A tyrosine on an exposed strand, flanked by a histidine, an arginine and a methionine, marks this site on the prophage integrase IntS from Enterobacterales.

Target sequence, possibly a single domain: MALSDVKVRSAKPEAKAYKLTDGEGMVLLVHPNGSKYWRLRYRFGGKEKMLALGKYPEVSLADARARRDEARKLLANGVDPSENKKAVKVEQEQEAITLK

Starting design, a helical minibinder of 90 residues: HNNESEEERARRLRREIIRIARRIAELIIEAMERAIRKGDARSALRAALHALSLINIIEEFLEASESVYDAILEELENHMSDLEKFIREL

Here is the predicted structure of the unmutated complex.
């Protein structure tokens, strides 16, 4: 069942970290300290993989879904979103080094 | 720099995860000491909840495939950043 903004905002911490499912591999991980992280679980190359989509509330439910959809588009094209994220970060770091 | 083998990458990520986890534990101790000095029981409880969250992350790490270590590390770094902000406000 898909999450709502109310469900996400009101999710209470418990002693064990737990997950709330939104769909298409996306979950919200709720930690005992109240931290809430968006995750995408997926398979690539025969392996179980996970992409960190960001931290609530800096990344809203709508933002997390957009990031999930972007990652799933990469998957549909045979691209590992975790490797793509690393490649983009490396390019950004090289550009920063090159700038005066 | 993609010369790193899968095995070398996994070893590097394991070491980094452990290093960040240790740093988080040190920050938790500092937060607890500050809270106790101020007589601030709510802040001491918040520090303890960070410790509980860290244990949950370590449990996940120990059971996780190496293929998810990048995501675990990123979340640990976010946890550390949050804890640093918390300490600054104590």
């Amino acid at each position: 069942m898909a999450l709502s903004d109310v469900k996400v905002r009101s999710a209470k911490p418990e002693a064990k970290a737990y997950k709330l499912t939104d769909g298409e591999g996306m979950v919200l991980l709720v930690h005992p300290n109240g931290s809430k992280y968006w995750r995408l679980r997926y398979r690539f190359g025969g392996k179980e993989k996970m992409l960190a989509l960001g931290k609530y509330p800096e990344v809203s439910l709508a933002d997390a879904r957009a990031r999930r959809d972007e990652a799933r588009k990469l998957l549909a094209n045979g691209v590992d979103p975790s490797e793509n994220k690393k490649a983009v970060k490396v390019e950004q770091e090289q550009e920063a080094i090159t700038l005066k | 720099h993609n010369n790193e083998s899968e095995e070398e990458r996994a070893r590097r990520l394991r070491r980094e995860i452990i290093r960040i986890a240790r740093r988080i534990a040190e920050l938790i101790i500092e937060a607890m000491e500050r809270a106790i000095r101020k007589g601030d029981a709510r802040s001491a409880l918040r520090a303890a909840l960070h410790a509980l969250s860290l244990i949950n992350i370590i449990e996940e790490f120990l059971e996780a495939s190496e293929s998810v270590y990048d995501a675990i590390l990123e979340e640990l770094e976010n946890h550390m950043s949050d804890l640093e902000k918390f300490i600054r406000e104590l």

Every structure and change in binding here comes from a prediction model, so each is a plausible guess and none is a measurement.

The binder's second helix lies along the target's loops around Ala15 and Asn33, and its third crosses the strands carrying Tyr37, Arg39 and Met50. Each variant is compared with the parent sequence, the best design so far, and all substitutions are in the binder.

## Variant 1

R9E/V68K/E74D/E75R is predicted to weaken binding severely. In the parent, Glu75 pairs with target Arg39 and Val68 rests against target Lys49 and Met50. The variant cannot be placed reliably. Positive charges facing a basic surface are a plausible cause, though no substitution is isolated.

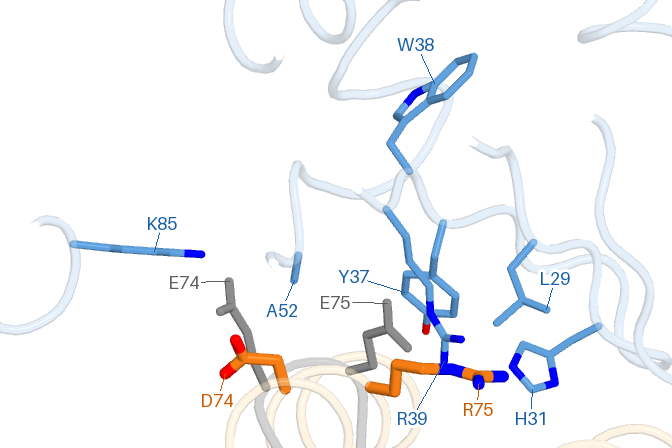
E75R and E74D laid onto the parent's pose, with old side chains gray, new ones orange and target residues, including Tyr37, Arg39 and Lys85, blue. Dashes in these pictures mark polar contacts in a single prediction; some don't hold up in repeat predictions, and the text doesn't count them.

## Variant 2

With E6D/L49V/E59Q/E74N, computed binding goes down. Val49 adds contact with target Pro32, but positions 6, 59 and 74 give up their salt bridges to target Lys47, Lys16 and Lys85. The lost charge pairing probably outweighs the added packing.

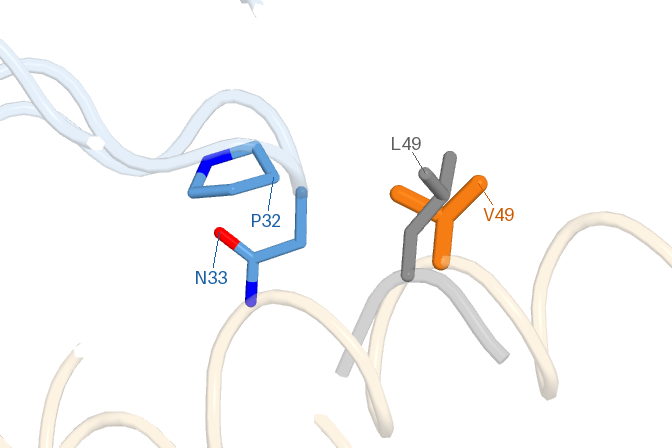
L49V beside target Pro32 and Asn33.

## Variant 3

L49K/E60I/D70P/E75D is expected to be a far weaker binder. No dependable pose emerges. Ile60 cannot keep the salt bridge to target Arg39, Asp75 shortens that arginine's other partner, and proline may distort the third helix while removing the acid facing target Lys86.

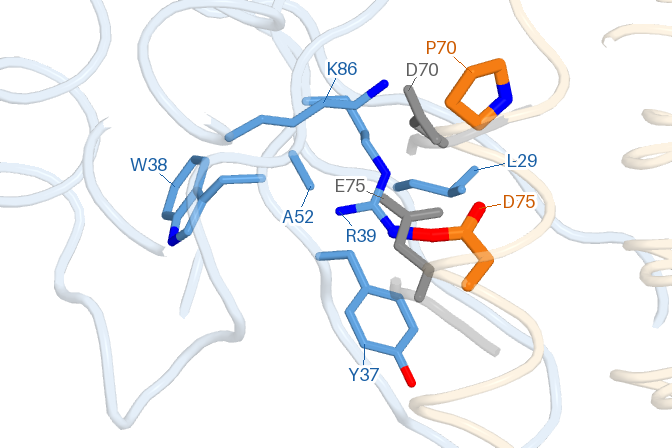
E75D and D70P with target Tyr37, Arg39 and Lys86.

## Variant 4

H50Y/V68D/A71L/E74D is predicted to destabilize the complex. Tyr50 loses histidine's hydrogen bond to target Asn33, and the shorter Asp74 no longer pairs with target Lys85. Asp68 gains a hydrogen bond to the target's Met50 backbone and Leu71 reaches target Arg39 and Ala52, apparently without making up the difference.

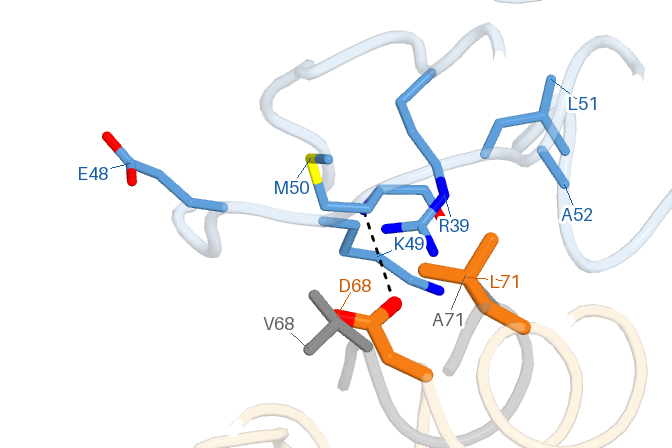
A71L and V68D near target Arg39, Met50 and Ala52.

## Variant 5

V68D alone is predicted to strengthen binding. Valine only leans on target Lys49 and Met50, whereas aspartate stays against Met50 and hydrogen-bonds to its backbone. That bond, and an acid's fit to basic surroundings, may outweigh the loss of salt bridges to target Lys47 and Lys86. Variant 4's setback therefore likely comes from its other substitutions. V68D joins the parent sequence.

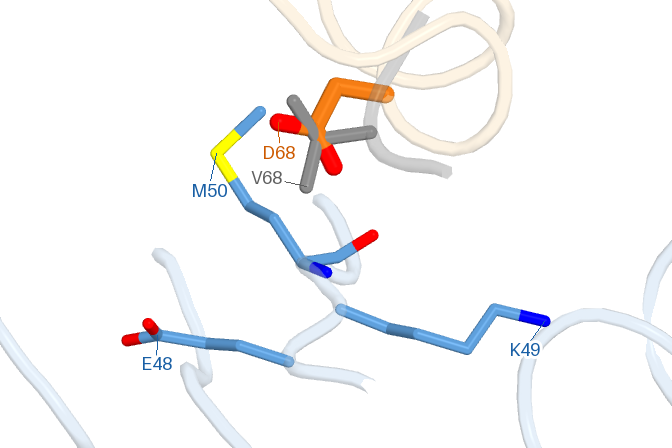
V68D beside target Glu48, Lys49 and Met50.

## Variant 6

Computed binding goes down with E75I. Isoleucine still touches target Tyr37, but glutamate's salt bridge to target Arg39 and the backbone hydrogen bond with Tyr37 are gone. Nonpolar contact seems a poor replacement here.

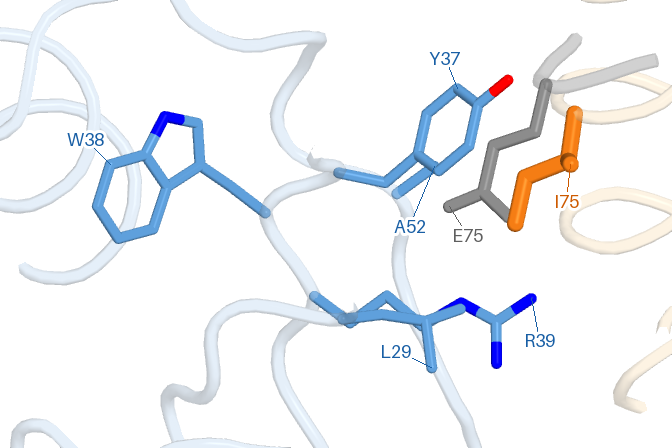
E75I near target Tyr37, Arg39 and Ala52.

## Variant 7

R9E leaves computed binding about level. It removes a positive charge next to target Lys86, which regains its salt bridge with binder Asp70. Glu9 itself only grazes the lysine, and the contacts do not explain why the improved pairing brings no gain. The parent keeps Arg9.

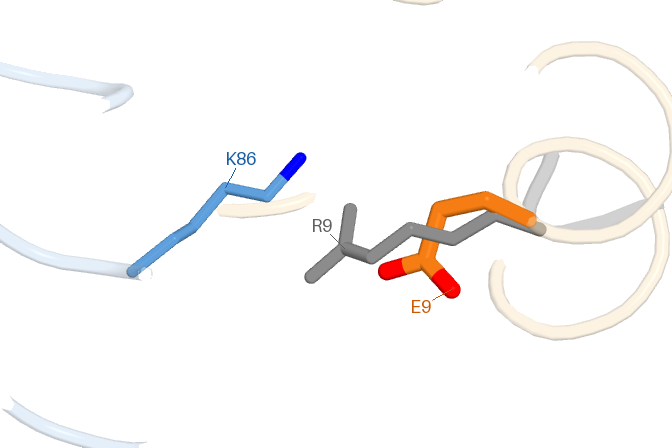
R9E beside target Lys86.

## Variant 8

N78H makes no appreciable difference to predicted binding. Histidine lies against target Tyr37 and Lys55 just as asparagine does, so the ring appears to add nothing and is not retained.

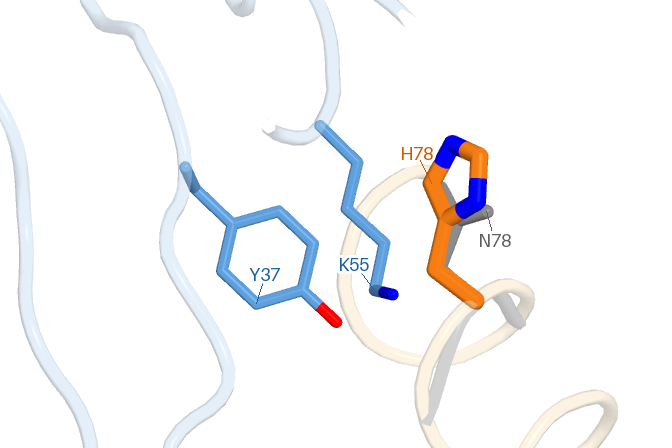
N78H with target Tyr37 and Lys55.

## Variant 9

S65R is expected to bind about as well as the parent. This loop serine has no lasting contact, while arginine forms a salt bridge with target Glu48. It also sits near target Arg41, and binder Asp68 loses its backbone hydrogen bond, so the effects may cancel. The parent is unchanged.

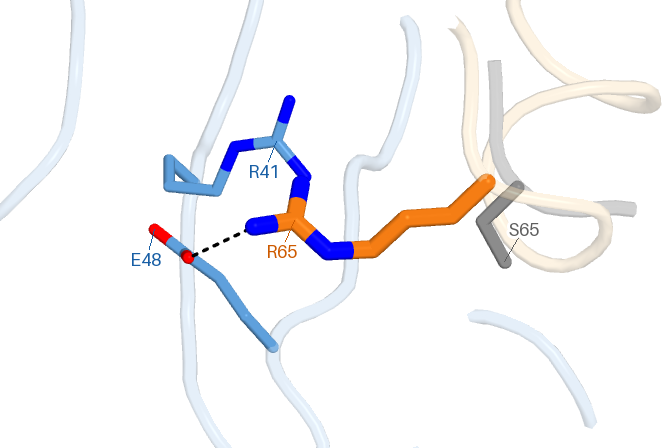
S65R with target Arg41 and Glu48.

## Variant 10

L52Y/S53N/E75M/H79N is predicted to destabilize the complex greatly. In the parent, Ser53 hydrogen-bonds to target Asn33, His79 to target Tyr37, and Glu75 pairs with target Arg39. Disturbing these together may loosen both helices, but the variant's placement is too uncertain to tell.

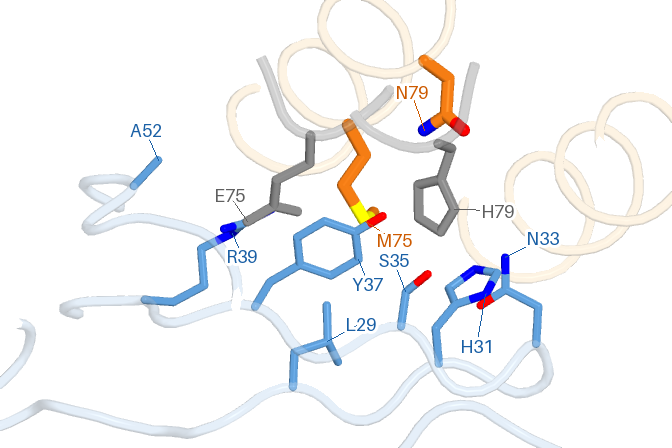
E75M and H79N near target His31, Tyr37 and Arg39.

## Variant 11

With E60K, computed binding goes down sharply. Glu60 forms a salt bridge with target Arg39, and with lysine there the binder finds no convincing position. Attraction presumably turns into repulsion, and this one reversal is enough to unsettle the modelled interface.

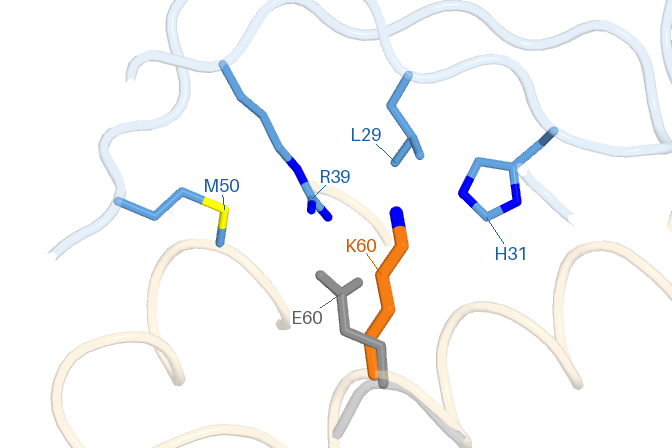
E60K laid onto the parent's pose near target His31, Arg39 and Met50.

## Variant 12

A much weaker binder is expected from L52V/D70S/E75K/H79L. No trustworthy pose is available to inspect. Lys75 would bring a positive charge toward target Arg39, and Leu79 cannot make histidine's side-chain hydrogen bond to target Tyr37, so either could contribute.

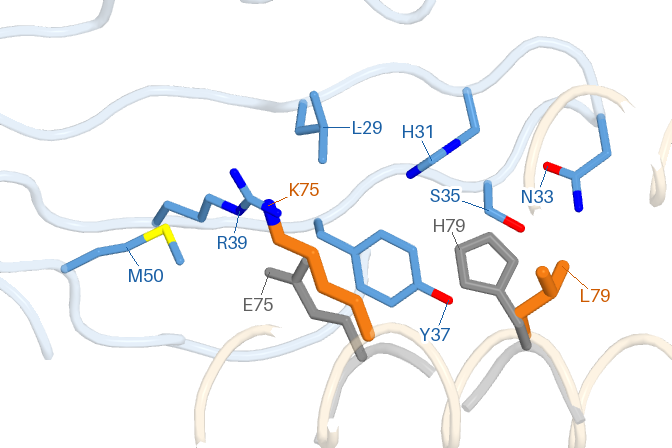
E75K and H79L laid onto the parent's pose near target His31, Tyr37 and Arg39.

## Variant 13

R9E/H50N/I57T/S65R is predicted to stabilize the complex. Asn50 preserves the hydrogen bond to target Asn33, Thr57 largely withdraws from target His31, and Arg65 pairs with target Glu48. Binder Ser67 regains its bond to the Glu48 backbone, and binder Asp70 its salt bridge to target Lys86. Binder Asp68 loses its backbone hydrogen bond and pairs with target Arg41.

R9E and S65R are each neutral alone, so the gain may come from the other substitutions or from the combination. All four enter the parent sequence.

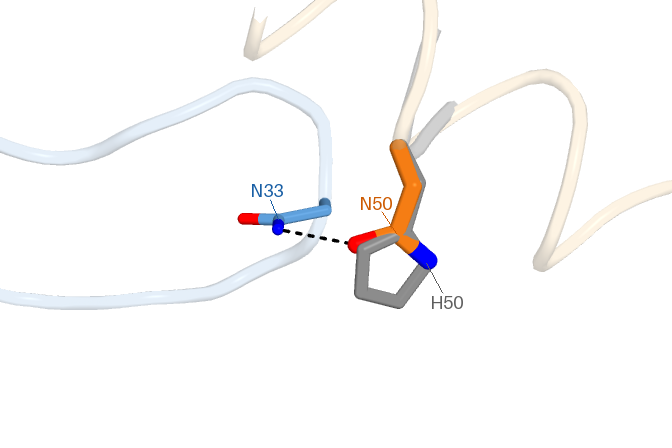
H50N beside target Asn33.

## Variant 14

Computed binding holds steady with S5T/N56F/D68E/N78H. Phe56 exchanges asparagine's hydrogen bonds to the target's Ala15 and Ala17 backbone for packing against target Leu29 and His31, perhaps an even trade. Glu68 keeps aspartate's contacts, His78 reaches target Lys55, and Thr5 stays off the interface. None is carried forward.

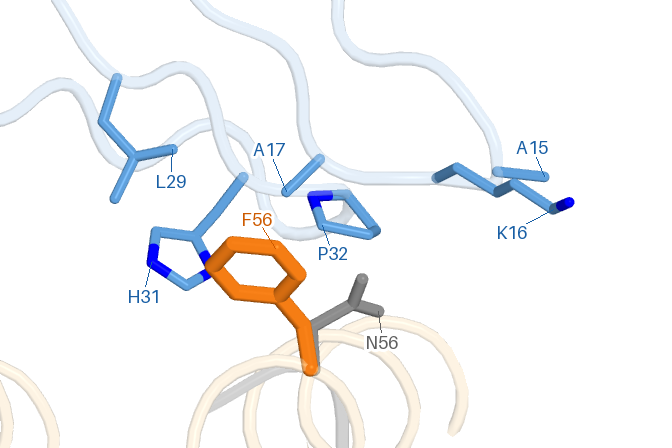
N56F among target Ala15, Ala17, Leu29 and His31.

## Variant 15

E75F is predicted to weaken binding. The ring settles against target His31 and Tyr37 but gives up the salt bridge to target Arg39 and the backbone hydrogen bond with Tyr37. As with isoleucine, packing does not seem to repay the polar losses.

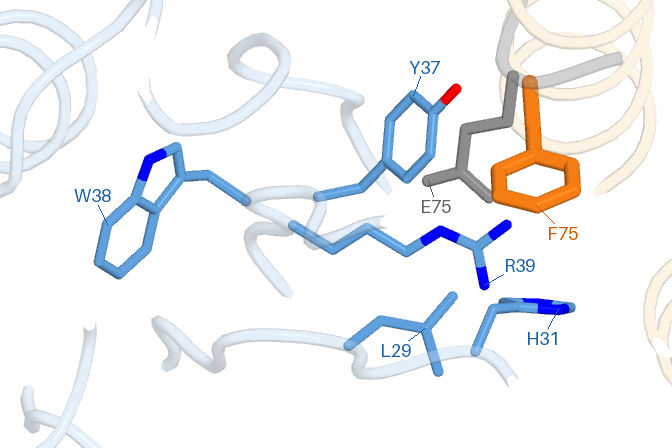
E75F near target His31, Tyr37 and Arg39.

## Variant 16

E75R sends computed binding steeply down. Unlike the isoleucine and phenylalanine variants, this one has no reliable pose. That suggests an added penalty for facing target Arg39 with a like charge, beyond simply losing glutamate's salt bridge.

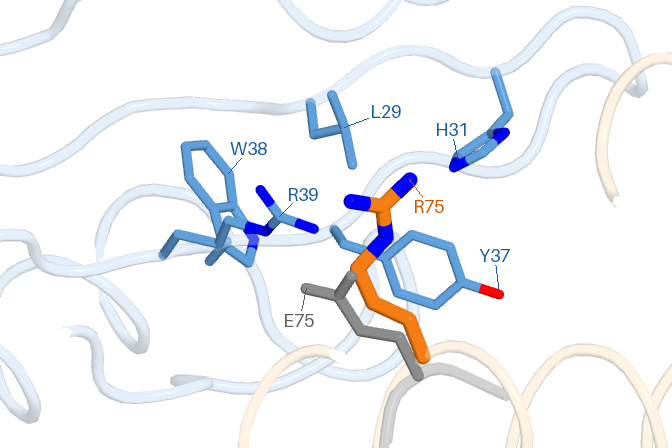
E75R laid onto the parent's pose near target Tyr37 and Arg39.

## Variant 17

T57W/D68N/I72F/E75M is expected to be a weaker binder. Trp57 spreads over target Leu29, His31 and Tyr37, Met75 extends to target Met50 and Ala52, and Phe72 remains marginal. However, positions 68 and 75 lose their salt bridges to target Arg41 and Arg39, which may cost more than the packing returns.

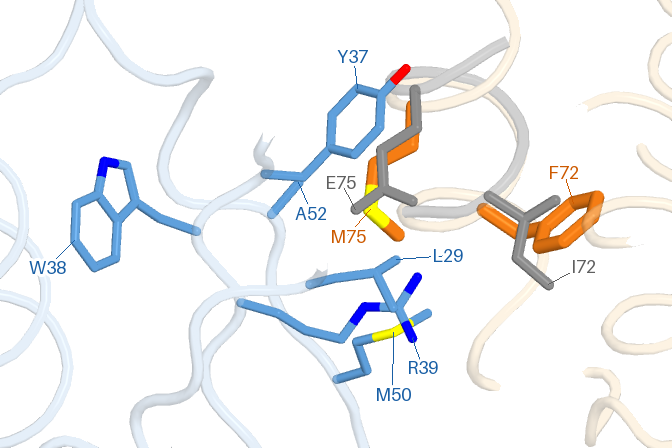
E75M and I72F near target Tyr37, Arg39 and Met50.

## Variant 18

For E9Y/N56Q/D70E/A71Q, computed binding goes down. Gln56 keeps asparagine's backbone hydrogen bonds, Tyr9 rests on target Lys86, and Gln71 reaches target Arg39. Meanwhile, Glu70 fails to keep the salt bridge to Lys86, and binder Asp68 parts from target Arg41. These losses are a possible cause, though no substitution can be singled out.

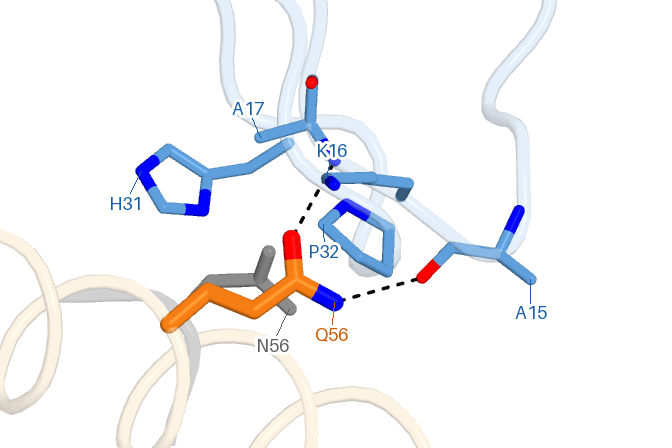
N56Q near target Ala15, Lys16, Ala17 and Pro32.

## The resulting design

The best design is variant 13, which differs from the start by R9E/H50N/I57T/S65R/V68D. It is expected to be a far stronger binder than the starting design, and its interface is modelled with confidence.

Final sequence: HNNESEEEEARRLRREIIRIARRIAELIIEAMERAIRKGDARSALRAALNALSLINTIEEFLEARESDYDAILEELENHMSDLEKFIREL

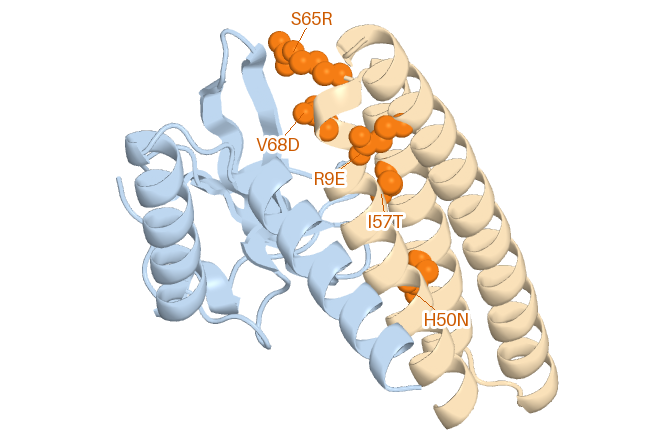
The whole final complex, with the target pale blue, the binder pale orange and side chains that differ from the start as orange spheres.

The predictions favor a binder that presents acids to this basic surface. The clearest cases are Glu60 and Glu75, both paired with target Arg39. Position 68, beside target Met50 and Arg41, prefers aspartate to valine, and glutamate appears tolerated. Binder Asp70, Glu74 and Asp82 meet target lysines, although none is tested alone.

Along the target's loops, the favored design uses small polar side chains, with Asn50 and Ser53 bonding to target Asn33, while Leu52 covers target Ala15 and Pro32. Binder positions 9, 65 and 78 are more permissive, and position 56 seems to accept either hydrogen bonding or aromatic packing. The predictions argue against trading Glu75 for hydrophobic bulk or shedding several peripheral salt bridges together, and most strongly against a positive charge at position 60 or 75.